The target is inactive peptidyl-prolyl cis-trans isomerase shutdown-like isoform X1 from Drosophila miranda.

Target sequence: MGCPPRIRPRSDGLFKIEVLHFTLIGDSDAFASMAAVDRDKFAIVYPKALDMHMHGKDWVKRFRYRNAVTAFERAVSSLNYCRLANDEDERKQIALLITLNQNLMICYNKLHNPKRVCITMKALRRLTENKPSKAL

Starting nanobody, numbered sequentially along the chain: QVQLQESGGGLVQPGGSLRLSCAASGLTSDDNWMSWYRQAPGKERELVATTRSGIGTTQYADSVKGRFTISRDNAKNTVSLQMNSLKPEDTAVYYCNLQEQDGNILSRYWGQGTQVTVSS

Here is the predicted structure of the unmutated complex.
Amino acid sequence: MGCPPRIRPRSDGLFKIEVLHFTLIGDSDAFASMAAVDRDKFAIVYPKALDMHMHGKDWVKRFRYRNAVTAFERAVSSLNYCRLANDEDERKQIALLITLNQNLMICYNKLHNPKRVCITMKALRRLTENKPSKAL
Amino acid sequence: QVQLQESGGGLVQPGGSLRLSCAASGLTSDDNWMSWYRQAPGKERELVATTRSGIGTTQYADSVKGRFTISRDNAKNTVSLQMNSLKPEDTAVYYCNLQEQDGNILSRYWGQGTQVTVSS
Repeated sequence: MGCPPRIRPRSDGLFKIEVLHFTLIGDSDAFASMAAVDRDKFAIVYPKALDMHMHGKDWVKRFRYRNAVTAFERAVSSLNYCRLANDEDERKQIALLITLNQNLMICYNKLHNPKRVCITMKALRRLTENKPSKAL
Repeated sequence: QVQLQESGGGLVQPGGSLRLSCAASGLTSDDNWMSWYRQAPGKERELVATTRSGIGTTQYADSVKGRFTISRDNAKNTVSLQMNSLKPEDTAVYYCNLQEQDGNILSRYWGQGTQVTVSS
């Protein structure tokens, strides 16, 4: 179950690994259920998608377009599946998705993959159709 | 084209109940979220309840937990929101939302909204 007040020393790696591992394993059904709900929330997904976007841009700087695509595609997928709490989340989601798909299109063009360029253009078109109301 | 039609809004006393319904047509994917959002005067739209097709994940805003129940009829492509123990702060326009994906292509659709007013 819980463990560990008995482990006071700063055996940093072992203690931290054991606590993290125990939390994930000991409560795995409850944690997985709560984590799945929380993992879909925009507030949790958006910072991770930003990080993936930055990694993808770093791969582009190194001319590693396949690796960049992997990072950008992961970011797109996570944003597409997330739940939005409000209109501000929607604005941020759409803006980042547009940027990610533009970067994907550049990468797929560099990889000479016109089928994926076409799919990416369609995704961008749908994102402009999803723009928030002008009433803002 | 996807179209969403909401119904069931109206005026109700505090403590009362309403059932909202949303029928969807023109869906292109079996994997989607159908959701209810609401917008009170002067506020942003906020998520109320959502459910995912197939596997059936269901989630609620904290402010409606235990009072509202979302349900879905996949055969009719209809989502419903049973709203019990209604409070004046539930007064809002309620919007049906469909979000579907085809690979990396996100599509999101909104209904026209239905007014719910909770007042003495």

All structures and outcomes here are a model's predictions, plausible but not confirmed by measurement.

## Trial 1: L106I

L106I, in the binder's CDR3, ranks worse than the starting design, which remains the template (the best design so far). Leucine rests against target N80, and its backbone hydrogen-bonds to target N130. With isoleucine, the model cannot place the binder reliably. The two side chains are equally large, so branching next to the backbone may be what fits poorly.

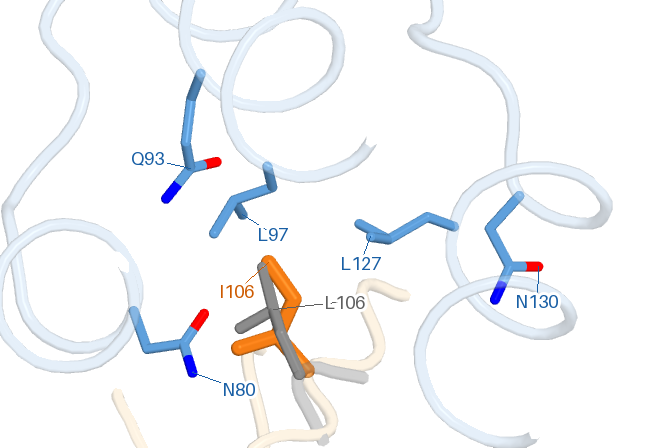
L106I near target N80, L127 and N130, with the old side chain gray, the new one orange and target residues blue. These views use one predicted model apiece and draw its polar contacts as dashes; the description keeps to bonds found in a majority of the models.

## Trial 2: R108N

With R108N, also in CDR3, predicted binding is sharply reduced. Arginine lies against target E90, forms a salt bridge with it and hydrogen-bonds to target Q93. The variant has no dependable pose, but a short, neutral asparagine presumably lacks both the reach and the charge to engage that glutamate.

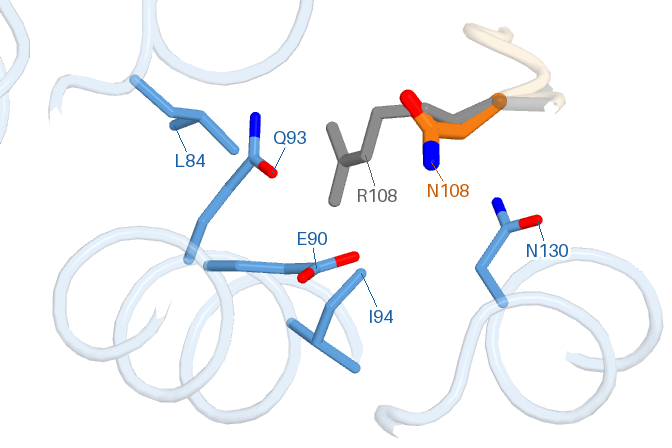
R108N laid onto the template's pose, with target E90, Q93 and I94.

## Trial 3: I105V

The CDR3 mutation I105V leaves predicted binding essentially unchanged and is not adopted. Like isoleucine, valine sits against K122, A123 and R126 on a target helix, so one methyl group appears dispensable. Hydrogen bonds appear from binder Q59 to the target V37 backbone and from binder Q101 to target N80, without net benefit.

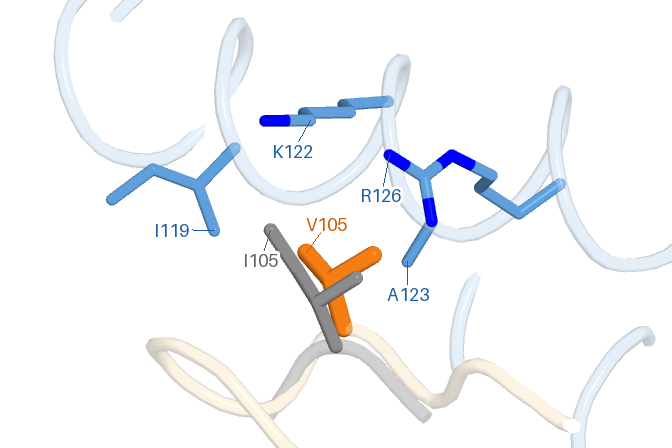
I105V beside target I119, K122, A123 and R126.

## Trial 4: L106S

L106S scores below the template. The modelled complex is too uncertain to show what becomes of leucine's contacts with target N80 and N130. Serine is small and polar, and since isoleucine also falls short, the position seems to depend on leucine's shape as well as its hydrophobicity.

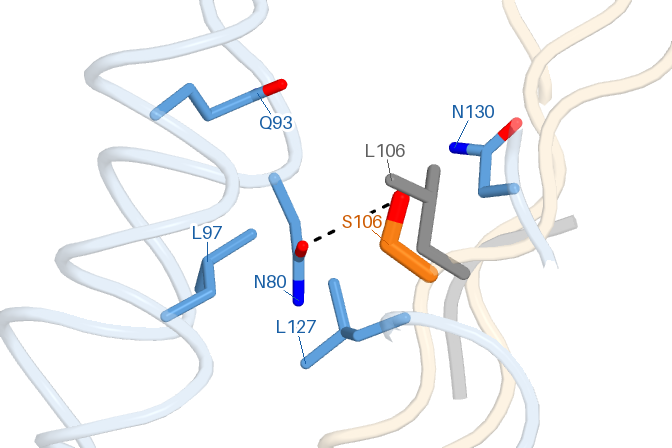
L106S with target N80, L97, L127 and N130.

## Trial 5: I105A

The modelled interface deteriorates greatly with I105A. No trustworthy pose emerges. Alanine is probably too small to cover the nonpolar surface that isoleucine and valine both reach, formed by target A123 and the aliphatic stems of target K122 and R126.

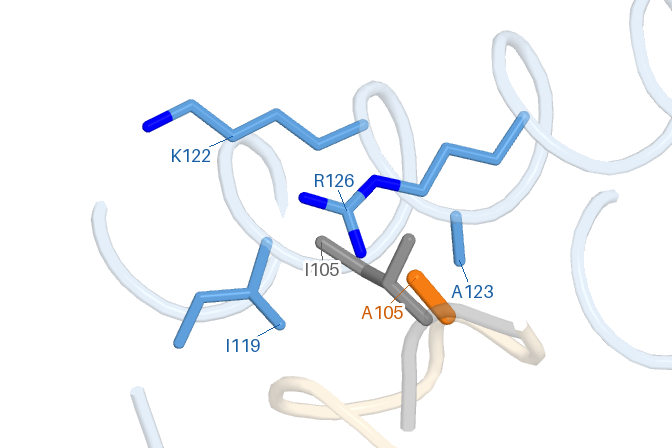
I105A beside target I119, K122, A123 and R126.

## Trial 6: W33Y

W33Y, in CDR1, ranks about level with the template and is not carried forward. Tryptophan leans on target D40 and R83. Tyrosine instead hydrogen-bonds to D40 and to the backbone of target Y81, a residue it also lies against. Meanwhile, binder E44 meets target N86 and moves clear of the like-charged target E88, but loses its salt bridge to target R91. These gains and losses may cancel.

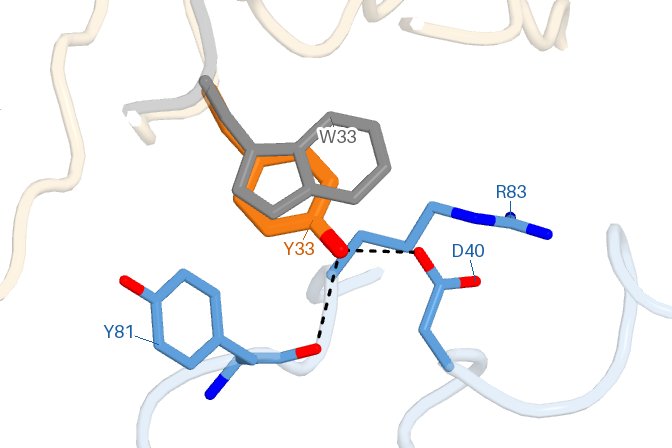
W33Y among target D40, Y81 and R83.

## Trial 7: I105G

I105G scores far below the template. Glycine offers no side chain to target K122, A123 and R126, and the binder's placement becomes uncertain. Extra loop flexibility could contribute, but the similar result with alanine points to lost nonpolar bulk.

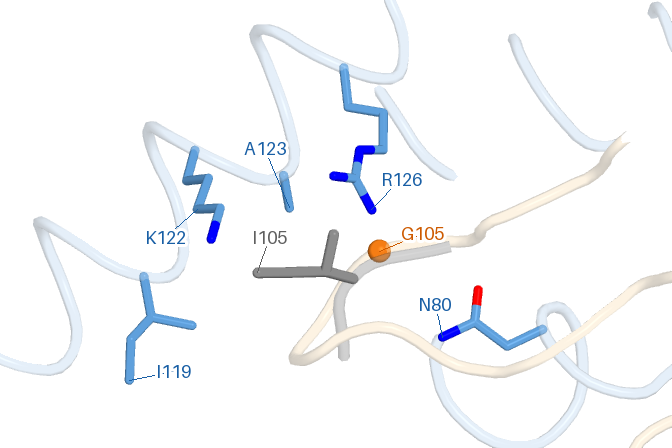
I105G with target N80, K122, A123 and R126.

## Trial 8: R108S

R108S ranks far worse than the template. Serine can form hydrogen bonds but cannot replace the salt bridge to target E90, and the model settles on no reliable arrangement. As with asparagine, polarity alone appears insufficient.

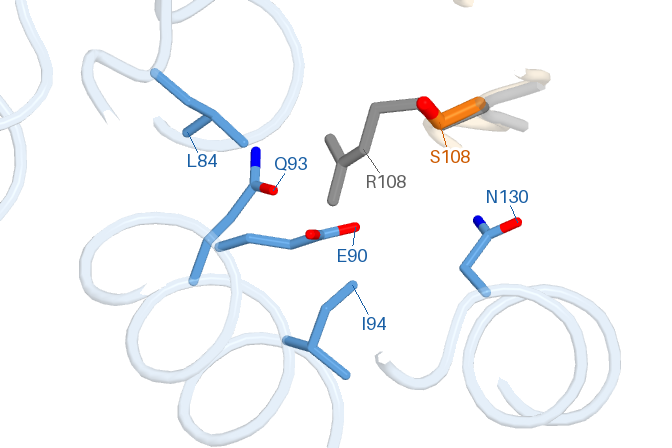
R108S superimposed on the template's pose, with target E90, Q93 and I94.

## Trial 9: N104D

Predicted binding is reduced by N104D in CDR3. Asparagine hydrogen-bonds to target E73 and touches target V76. Aspartate loses both contacts and puts a negative charge near E73, although the backbone hydrogen bond to target N80 survives. Binder L106 also loses contact with N80. Replacing a hydrogen-bond donor with a repelling charge is the likely cost.

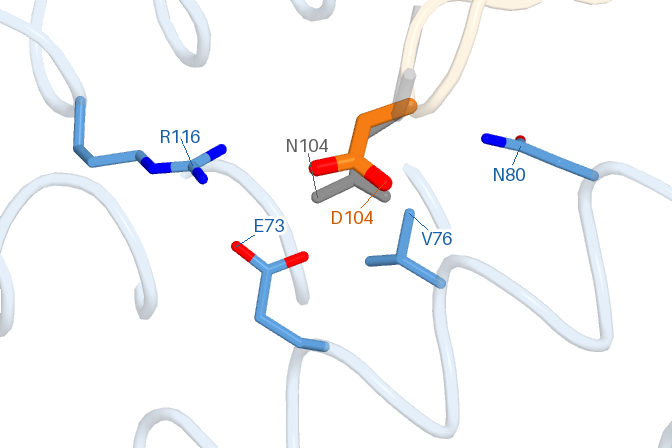
N104D near target E73, V76 and N80.

## Trial 10: R108M

R108M makes the modelled interface deteriorate severely. Methionine retains much of arginine's length but has no charge to pair with target E90, and its complex cannot be modelled with confidence. Three neutral replacements, polar or hydrophobic, all fare badly, which suggests that arginine's charged tip is what matters.

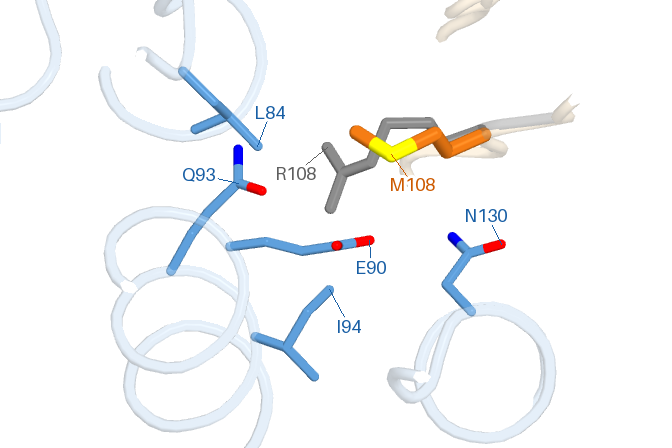
R108M overlaid on the template's pose, with target L84, E90 and I94.

## Trial 11: Q99R

Q99R, in CDR3, ranks better and becomes the template. Glutamine hydrogen-bonds to the backbone of target N80, in a helix, whereas the longer arginine reaches the backbone of target C82 in the adjoining loop.

The binder also shifts. Its D31 gains a hydrogen bond to target Y81, its R45 meets target D87, and its R108 meets target I94. Hydrogen bonds are lost between binder E44 and the target E88 backbone, and between binder R108 and target Q93. The benefit may come from this reseating as much as from arginine's own bond.

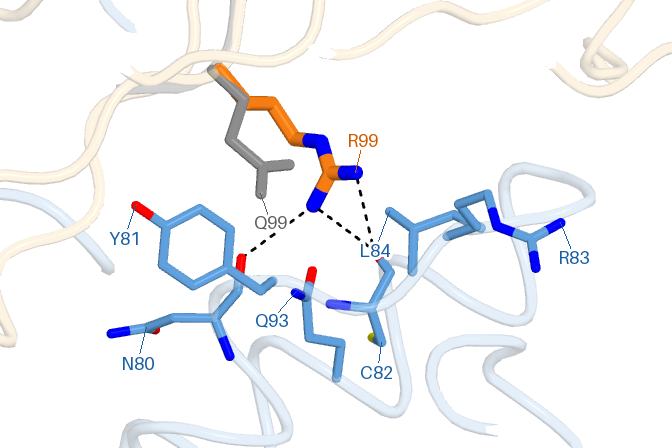
Q99R with target N80, Y81, C82 and L84.

## Trial 12: R52Y

R52Y, in CDR2, scores below the new template. Arginine rests against target Y81, while tyrosine finds no consistent partner, and the pose moves. Binder W33 comes to lie against Y81 but loses its hydrogen bond to that backbone and its contact with target R83. Binder R108 loses a hydrogen bond to the target L127 backbone while gaining contact with target E90, and binder Q59 reaches target V37. The new packing apparently fails to repay the losses.

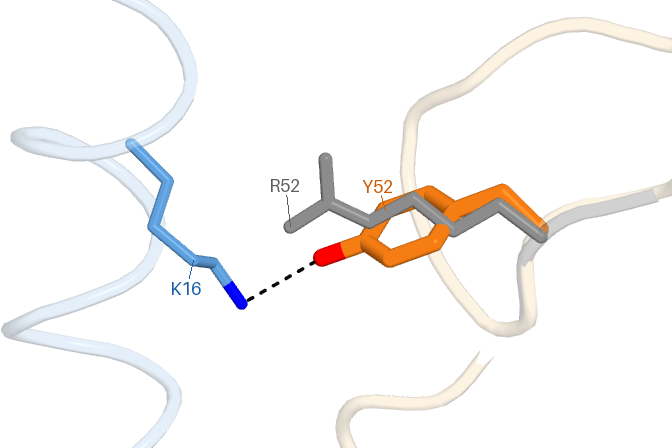
R52Y with target K16, the old binder laid onto the new pose.

## Trial 13: S107D

With S107D in CDR3, predicted binding is reduced, so serine stays. Its hydrogen bond to target R126 becomes a salt bridge in the variant, and binder E44 gains contacts with target N86 and D87. These changes look favorable and do not explain the result.

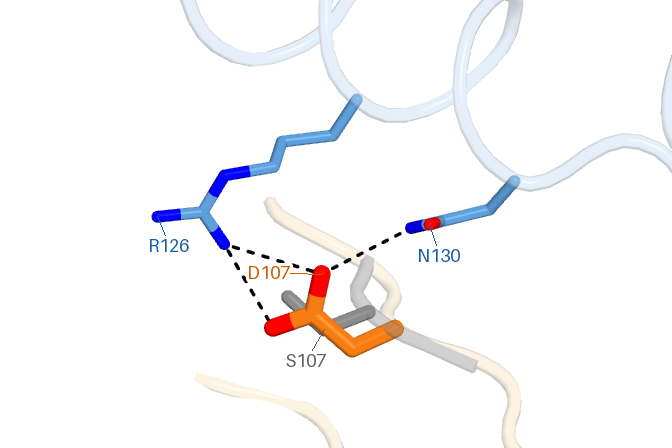
S107D beside target R126 and N130.

## Trial 14: Q101M

The modelled interface improves with Q101M in CDR3, which joins Q99R in the template. Glutamine touches target N80 and Y81, while methionine touches only Y81, and binder D31 loses its hydrogen bond to that tyrosine. A flexible, nonpolar side chain may suit the aromatic ring better than an amide does, though the contacts alone show no obvious gain.

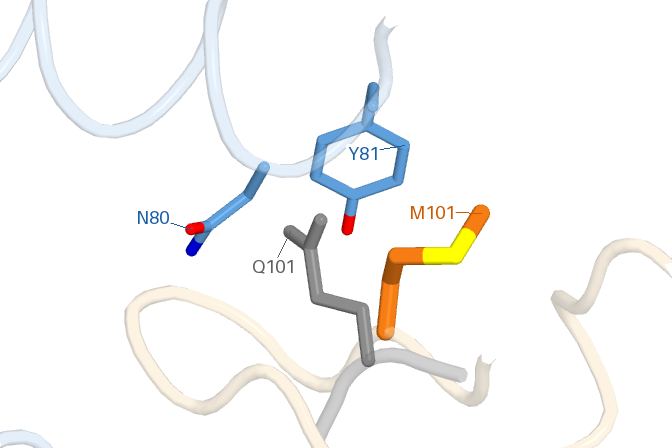
Q101M next to target N80 and Y81.

## Trial 15: W33R

W33R scores far above the template and is kept. In this template, tryptophan hydrogen-bonds to the target Y81 backbone. Arginine preserves that bond, adds a salt bridge to target D40 and lies alongside target R83. Elsewhere, binder D31 regains its hydrogen bond to Y81, binder Y37 bonds to the target L84 backbone, and binder W110 touches target S133.

Charge pairing with D40 is a plausible cause, since tyrosine's neutral hydrogen bond to it brings no gain. That comparison is imperfect because the two mutations are made on different templates.

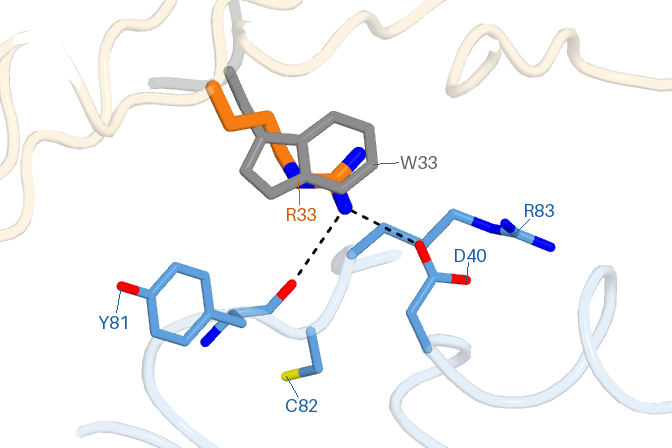
W33R among target D40, Y81, C82 and R83.

## What this target wants from a binder

The best design overall is W33R+Q99R+Q101M, which ranks far better than the start and has a confidently predicted interface.

Final sequence: QVQLQESGGGLVQPGGSLRLSCAASGLTSDDNRMSWYRQAPGKERELVATTRSGIGTTQYADSVKGRFTISRDNAKNTVSLQMNSLKPEDTAVYYCNLREMDGNILSRYWGQGTQVTVSS

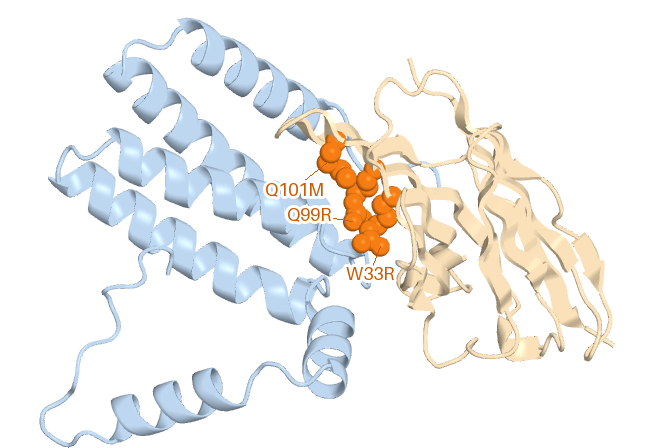
The whole final complex, with the target pale blue, the binder pale orange and the side chains of W33R+Q99R+Q101M as orange spheres.

The predictions favor arginine at binder positions 33 and 108, paired with target D40 and E90 respectively. They also favor a branched hydrophobic residue at 105, isoleucine or valine, against the target helix bearing K122, A123 and R126. Methionine suits binder position 101, beside target Y81, and arginine suits 99, where it ends up against target L84.

Leucine is preferred at binder position 106 in the starting design, although it shows no direct contact in the final model. Binder N104, S107 and R52 each outrank the one replacement tried. The framework contributes too, with binder Y37, E44, R45 and L47 engaging the target stretch from L84 to R91, but those positions are untested.

The predictions argue most strongly against neutral residues at binder position 108 and against alanine or glycine at 105. They also disfavor isoleucine or serine at 106, tyrosine at 52, aspartate at 104 near target E73, and aspartate at 107 despite its salt bridge.